Engineer: The target is a bacterial DinB family protein: DKWSIHQILIHVTDSEILSTHRLRKVLAEEEPLLLSFNQEAWVDHLGYERLDREQHMLLFQMLRASMLPLLENLTSAQLDRVGQYPDGARFTFKELLEYRVQHVRDHLAQIARVKQAFREDKV

The starting nanobody is: QVQLQESGGGLVQPGGSLRLSCAASGDKPIRYKLGWYRQSPGKQRELVATIEPPGDIYHVYSVKGRFTISRENAKNAWYLQMNSLKPEDTGVYYCHAKPLRRKDSWGQGTQVTVSS

Predicted starting complex, target first:
């Protein structure tokens, strides 16, 4: 079914962990192998309901903050560096960053829709 | 502009397996959100599984553990491995590709029938 706002917030943080790892690998390593993750398995098997929302929001902020110095000094050559997935898909640093921005935007819109549905159900 | 063609559907007994394939032409789909949807008789088309760029995977609860989406970029293709099939999995399966900020594309559909 659909995720709760609590689950979405925890998921966005977990996704940020993976994105931070991928972006750093691409800057630091020559054509590194990147990892996919199974989003629903993390939501279902990491006990999201028991995880602390505030702690994860702080972790998200710190992950973002840790990336800022790396992003402020990027060269064009660094933006063009690539990483590779086991299935042969290749992405540049720039593309990985753009997808990360869009992913967070999509989940913010998802949260807004959940809030609207909650108001329409008068709960 | 990408064009999509499904294959691999058919009639199978309960508990059986099928592997659906989606071949893309006209554009390279590795940067797209890739998916499989299905439409059961009398119902609306529903999501089954996706690969979101750059490679994050999602399966809906009803198929989790039984179906697996994967992609093969060298062939511009993605797949749905369907195991432990049940009669309620019967329907038309469509592949789907959505580029960032552009119109999505759909295949024409392939029939999967799970029946004794």
């Amino acid at each position: 079914d659909k995720w709760s706002i609590h689950q979405i917030l925890i998921h966005v943080t977990d996704s940020e962990i993976l994105s931070t790892h991928r972006l750093r690998k691409v800057l630091a390593e020559e054509e590194p192998l990147l990892l996919s993750f199974n989003q629903e398995a993390w939501v279902d098997h990491l006990g999201y309901e028991r995880l602390d929302r505030e702690q994860h929001m702080l972790l998200f902020q710190m992950l973002r903050a840790s990336m800022l110095p790396l992003l402020e000094n990027l060269t064009s050559a660094q933006l063009d560096r690539v990483g590779q997935y086991p299935d042969g898909a290749r992405f540049t640093f720039k593309e990985l960053l753009e997808y990360r921005v869009q992913h967070v935007r999509d989940h913010l819109a998802q949260i807004a829709r959940v809030k609207q549905a909650f108001r329409e159900d008068k709960v | 502009q990408v064009q999509l063609q499904e294959s691999g559907g058919g009639l199978v007994q309960p508990g059986g397996s099928l592997r659906l394939s989606c071949a893309a032409s006209g554009d390279k789909p590795i940067r797209y959100k890739l998916g499989w949807y299905r439409q059961s008789p009398g119902k609306q088309r529903e999501l089954v599984a996706t690969i979101e760029p750059p490679g994050d995977i999602y399966h809906v609860y009803s198929v989790k553990g039984r179906f697996t989406i994967s992609r093969e970029n060298a062939k511009n293709a993605w797949y749905l491995q369907m195991n432990s099939l049940k009669p309620e999995d019967t329907g038309v399966y469509y592949c789907h590709a959505k580029p960032l900020r552009r119109k999505d594309s759909w295949g024409q559909g392939t029939q999967v029938t799970v029946s004794s």

Analyst: Every structure and binding outcome here is a computational prediction, and none comes from an assay.

Engineer: Numbering each chain sequentially, would the binder mutations p.Pro54Phe, p.Asp56Tyr and p.Tyr58Ser hurt how it sticks to the target?

Analyst: Yes, they're predicted to hurt, so the start remains the running best. In the binder's CDR2 loop, Pro54 rests against target Tyr85, Phe91 and Leu96, Asp56 forms a salt bridge with target Arg22, and Tyr58 lies against target Trp3 and Glu40. The mutant has no reliable placement, and no single mutation can be blamed.

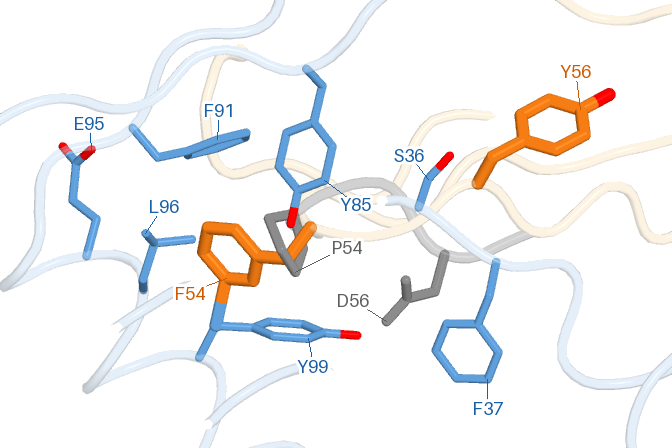
Binder mutations p.Pro54Phe and p.Asp56Tyr, with old side chains gray, new ones orange, and target residues including Phe37, Tyr85 and Phe91 blue. Here and below, any dashes link polar atoms that lie close in one sampled model; only those that persist from model to model count as bonds in the text.

Engineer: Good or bad for binding: p.Tyr58Asp alone?

Analyst: Bad, by prediction, so it's dropped. A short acid replaces the ring that meets target Trp3 and Glu40. Lost aromatic contact and repulsion from Glu40 are plausible causes, though the new binding geometry is uncertain.

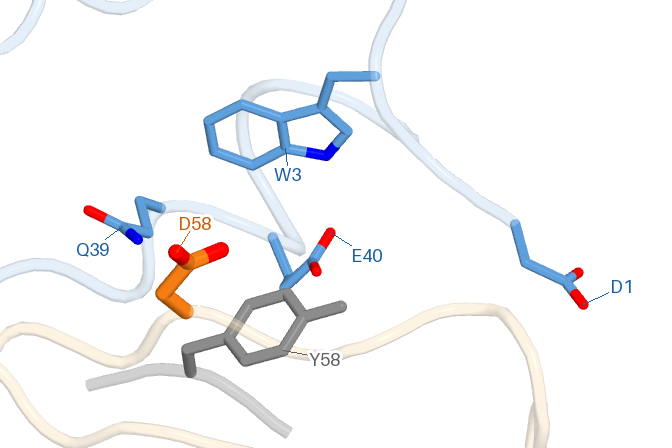
Binder mutation p.Tyr58Asp with target Trp3, Gln39 and Glu40.

Engineer: Tell me what p.Glu52Arg with p.Gly55Leu does to affinity for the target.

Analyst: It leaves predicted affinity about the same, and neither is kept. In CDR2, position 52 trades a hydrogen bond to target Gln39 for a salt bridge with Asp106. Binder Leu55 contacts target Ser36 and Tyr85, and its backbone bonds to Phe37 instead of Ser36. Binder Arg31 loses its backbone bond to target Tyr99, so gains and losses may cancel.

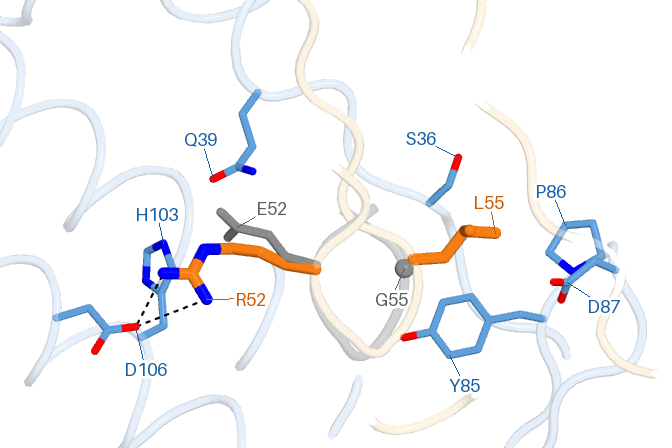
Binder mutations p.Gly55Leu and p.Glu52Arg with target Ser36, Gln39, Tyr85 and Asp106.

Engineer: Would p.Pro54Leu with p.Asp56Ser hurt binding?

Analyst: No, they're expected to help, actually, and this design becomes the running best. Binder Leu54 keeps proline's hydrophobic partners and also reaches target Arg22 and Tyr99. Binder Ser56 still touches target Gln39 but gives up the Arg22 salt bridge, while binder Lys33 gains one with target Asp106. Broader packing may outweigh the loss, but neither mutation is isolated.

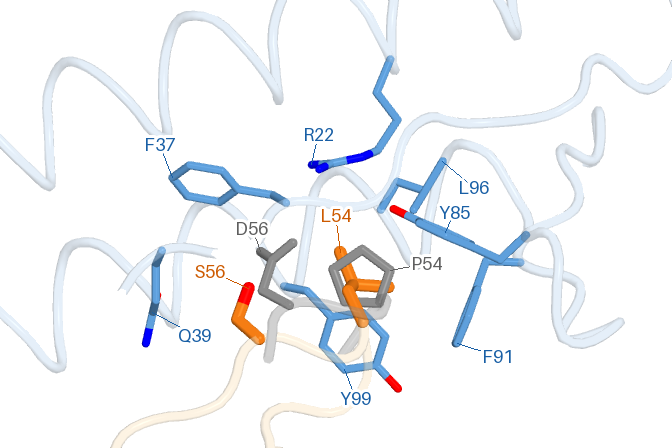
Binder mutations p.Pro54Leu and p.Asp56Ser with target Arg22, Gln39, Tyr85 and Tyr99.

Engineer: Good or bad for binding: p.Leu54Asp?

Analyst: Good, the prediction says, and it joins the running best. Binder Asp54 lets go of target Phe91, Leu96 and Tyr99 but stays against Tyr85, forms a salt bridge with Arg22, and bonds backbone to backbone with Phe37. Binder Glu52 also gains a hydrogen bond to target Tyr99. Giving Arg22 an acidic partner again seems worth more than leucine's hydrophobic contact.

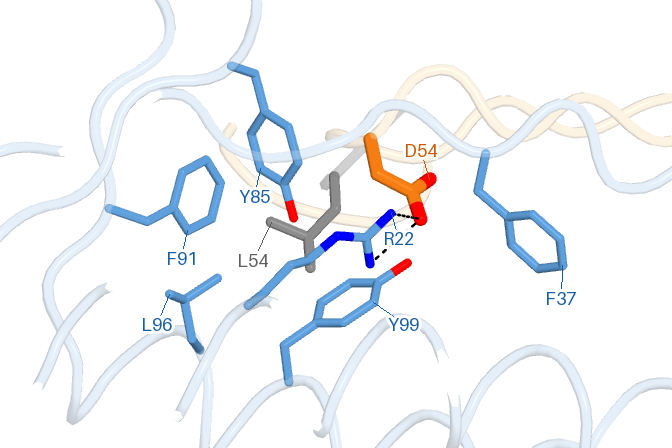
Binder mutation p.Leu54Asp with target Arg22, Phe37, Tyr85 and Phe91.

Engineer: Tell me what p.Tyr58Asn does to affinity.

Analyst: It lowers predicted affinity sharply, so tyrosine stays. Binder Tyr58 lies against target Trp3 and hydrogen-bonds to its backbone, whereas asparagine contacts Glu40 instead. Binder Tyr61 also loses contacts with target Asp1 and Lys2, which suggests that Tyr58 anchors the binder along the start of the target chain.

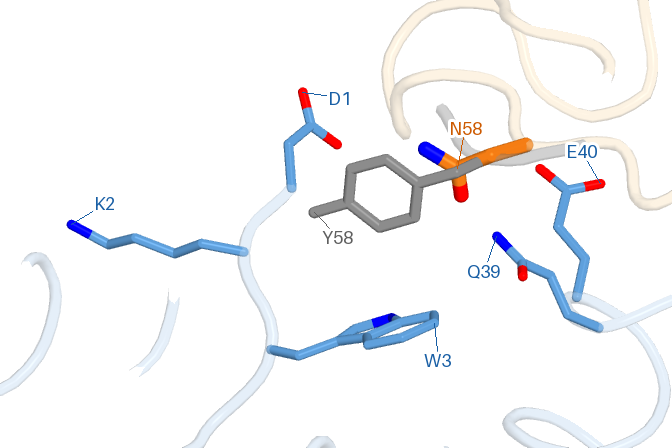
Binder mutation p.Tyr58Asn with target Asp1, Lys2, Trp3 and Glu40.

Engineer: Would p.Ile57Asn with p.Leu100His hurt how the binder sticks?

Analyst: Yes, they're predicted to hurt badly, and both are discarded. Ile57 in CDR2 bonds through its backbone to target Gln39, and Leu100 in CDR3 leans on target Tyr99. Both mutations make a hydrophobic side chain more polar, but without a trustworthy model of the new complex, I can't say which matters.

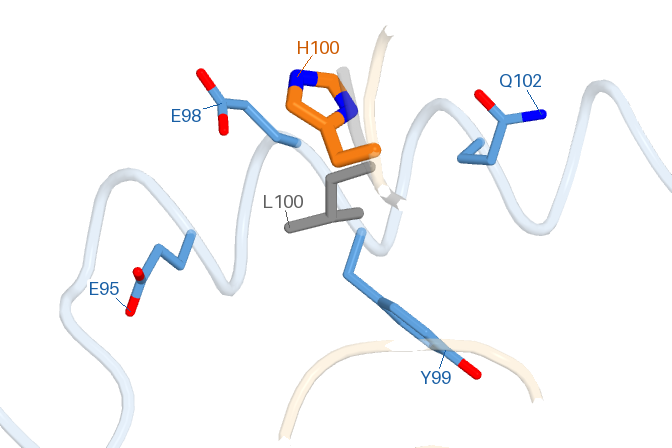
Binder mutation p.Leu100His, laid onto the earlier design's pose, with target Glu98, Tyr99 and Gln102.

Engineer: Good or bad for binding: p.Tyr32Phe?

Analyst: Bad, as computed, and the running best stands. The mutation removes a hydroxyl in CDR1. Neither ring makes a consistent contact with the target in these models, so the contacts don't explain the result.

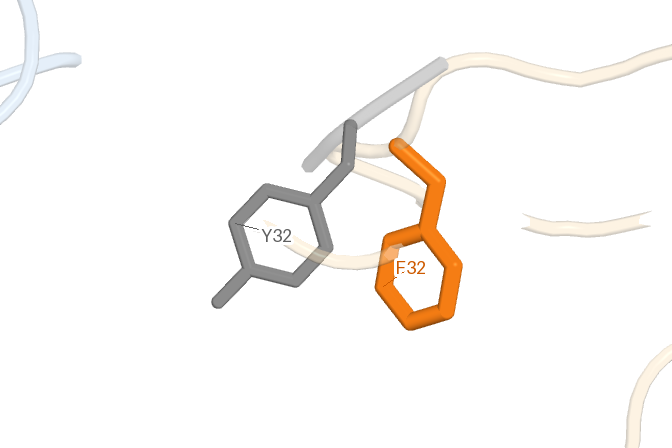
Binder mutation p.Tyr32Phe, with no target residue close enough to draw.

Engineer: Tell me what p.Asp54Asn does to affinity.

Analyst: It greatly lowers modelled affinity, so aspartate is retained. Asparagine is nearly the same size but lacks the charge for a salt bridge with target Arg22, and the binder no longer finds a convincing position. That points to charge as the reason a small polar residue works here, while leucine presumably compensates partly through packing.

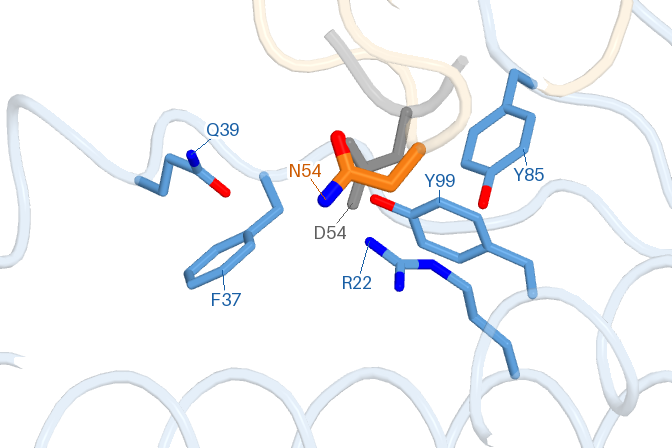
Binder mutation p.Asp54Asn with target Arg22, Phe37 and Tyr85.

Engineer: Would p.Glu52Gly hurt binding?

Analyst: Yes, a large loss is predicted, and it isn't kept. Binder Glu52 touches target Tyr99 and hydrogen-bonds to it. Glycine removes that side chain and may loosen CDR2, though the resulting complex is too uncertain to read. Arginine is tolerated here in the earlier paired design, so the acid itself may not be essential.

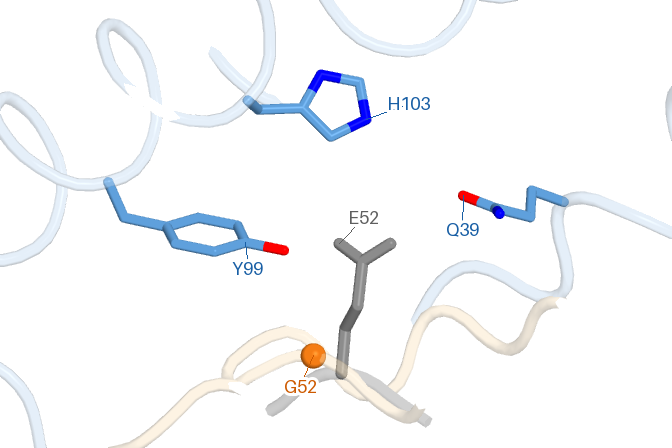
Binder mutation p.Glu52Gly with target Gln39, Tyr99 and His103.

Engineer: Good or bad for binding: p.Arg31Asn?

Analyst: Very bad in the prediction, so arginine stays. From CDR1, Arg31 forms a salt bridge with target Glu95, lies against Phe91 and hydrogen-bonds to the backbone of Arg90. The mutant can't be placed with confidence, but a short, neutral asparagine probably lacks both the reach and the charge for those jobs.

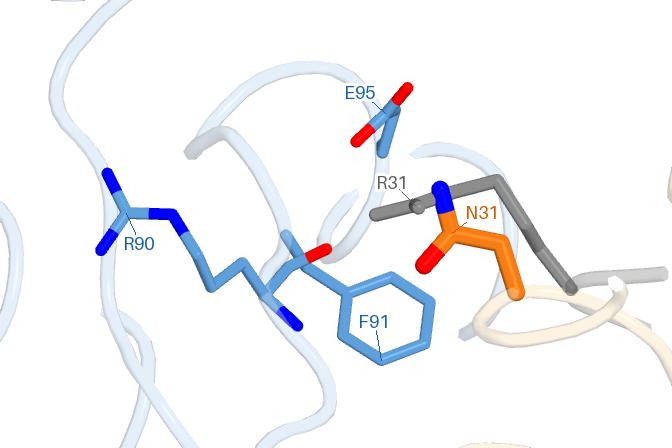
Binder mutation p.Arg31Asn with target Arg90, Phe91 and Glu95.

Engineer: Tell me what p.Tyr58Phe with p.Lys98Asn does to affinity.

Analyst: The pair lowers expected affinity steeply and is set aside. Phenylalanine keeps the ring that meets target Trp3 but lacks the hydroxyl that bonds to its backbone. In CDR3, asparagine removes the charge that pairs Lys98 with target Asp106. Either loss could be responsible, and there's no dependable structure to separate them.

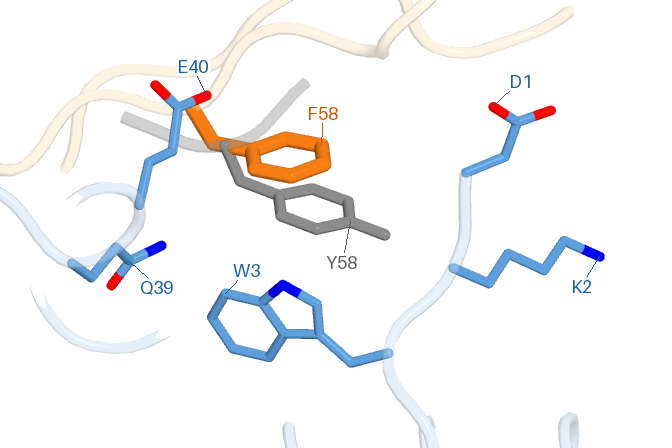
Binder mutation p.Tyr58Phe with target Lys2, Trp3 and Glu40.

Engineer: Would p.Gly55Asp hurt how the binder sticks?

Analyst: Yes, it's predicted to hurt a great deal, leaving the running best unchanged. Binder Gly55 only grazes target Phe37, and the mutant's placement is unresolved, so contacts explain little. Since leucine is tolerated in an earlier paired design, I'd suspect the extra negative charge, beside binder Asp54 and near target Asp87, more than size.

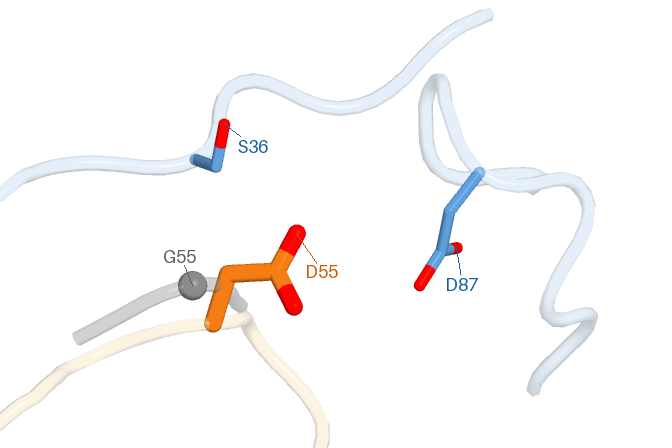
Binder mutation p.Gly55Asp with target Ser36 and Asp87.

Engineer: Good or bad for binding: p.Gly55Ala, p.Ile57Thr and p.Lys98Arg together?

Analyst: Good, by prediction, and all three enter the running best. Binder Thr57 keeps the backbone bond to target Gln39 and adds a hydrogen bond to Glu40, which isoleucine's side chain cannot make. Binder Arg98 preserves the salt bridge with target Asp106, while Ala55 just brushes target Ser36 and Phe37. The new hydroxyl is a plausible contributor, but the credit belongs to the set.

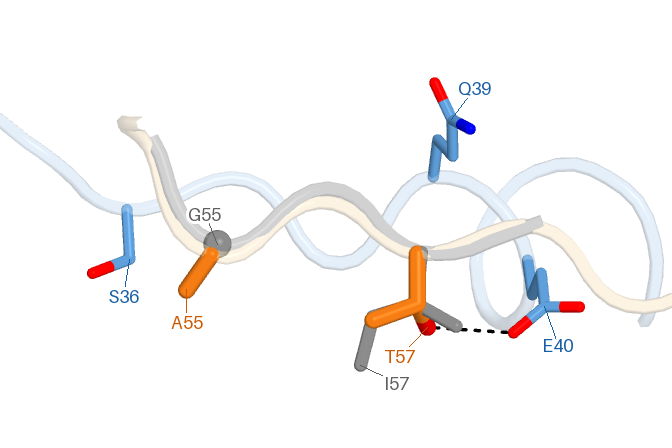
Binder mutations p.Ile57Thr and p.Gly55Ala with target Ser36, Gln39 and Glu40.

Engineer: Tell me what p.Tyr58Asn does to affinity in this background.

Analyst: It again lowers predicted affinity sharply and is dropped. Asparagine loses both the packing and the hydrogen bond with target Trp3, and hardly reaches Gln39 and Glu40. Binder Tyr61 and Ser62 lose backbone bonds to target Asp1. A salt bridge gained between binder Arg71 and target Asp87 apparently can't compensate.

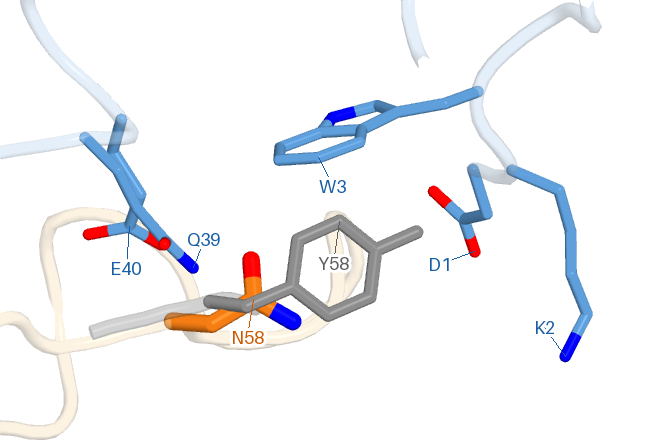
Binder mutation p.Tyr58Asn with target Asp1, Trp3, Gln39 and Glu40.

Engineer: Would p.Ile30Val, p.Tyr32Phe and p.Tyr58Asn together hurt binding?

Analyst: Yes, the computed loss is large, so none is carried forward. Position 30 in CDR1 has no stable target contact either way. In the running best, binder Tyr32 now sits against target Tyr99, Gln102 and His103 and hydrogen-bonds to Asp106, whereas phenylalanine merely skims Glu95. Binder Asn58 again loses the hold on target Trp3. That mutation is very damaging alone, so the others' share is unclear.

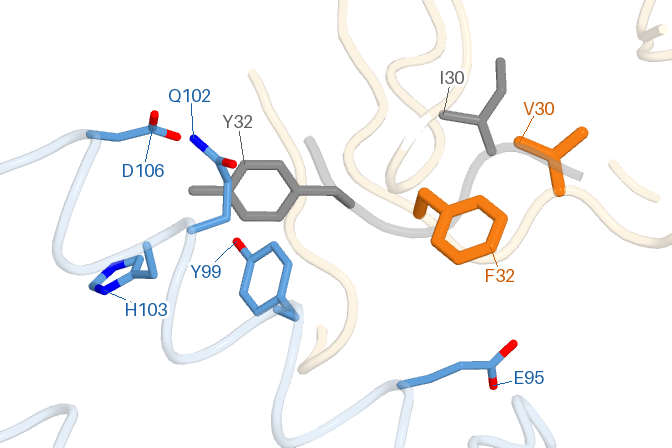
Binder mutations p.Tyr32Phe and p.Ile30Val with target Glu95, Tyr99, His103 and Asp106.

Engineer: Which design is best overall?

Analyst: The one carrying p.Pro54Asp, p.Gly55Ala, p.Asp56Ser, p.Ile57Thr and p.Lys98Arg. It's predicted to bind far better than the start, with moderate confidence in its modelled interface.

Its sequence is: QVQLQESGGGLVQPGGSLRLSCAASGDKPIRYKLGWYRQSPGKQRELVATIEPDASTYHVYSVKGRFTISRENAKNAWYLQMNSLKPEDTGVYYCHARPLRRKDSWGQGTQVTVSS

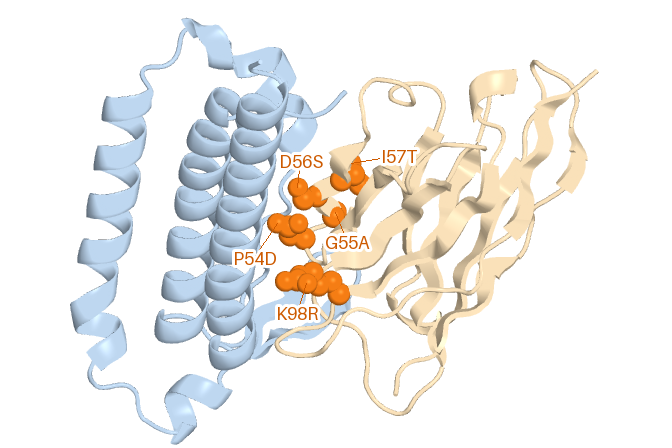
The whole final complex, with the target pale blue, the binder pale orange, and side chains that differ from the start as orange spheres.

Engineer: What does this target want from a binder?

Analyst: The predictions favor matched charges alongside aromatic contacts. Single mutations give the clearest support to four binder residues. Asp54 supplies an acid for target Arg22, and Arg31 a long, positive side chain for target Glu95 and Phe91. Tyr58 offers a ring and a hydroxyl to target Trp3, and Glu52 reaches target Tyr99 with a hydrogen bond.

With less certainty, because they come from combined mutations, the predictions also favor a small polar residue at binder position 56, threonine at 57 for target Glu40, and a positive residue at 98 for target Asp106. They favor keeping binder Tyr32 over phenylalanine too, although its contacts vary between models.

They argue against a short polar residue at binder position 58, asparagine at 31 or 54, glycine at 52 and aspartate at 55. An acid appears useful at 54, where it has a positive partner, and costly just one residue along.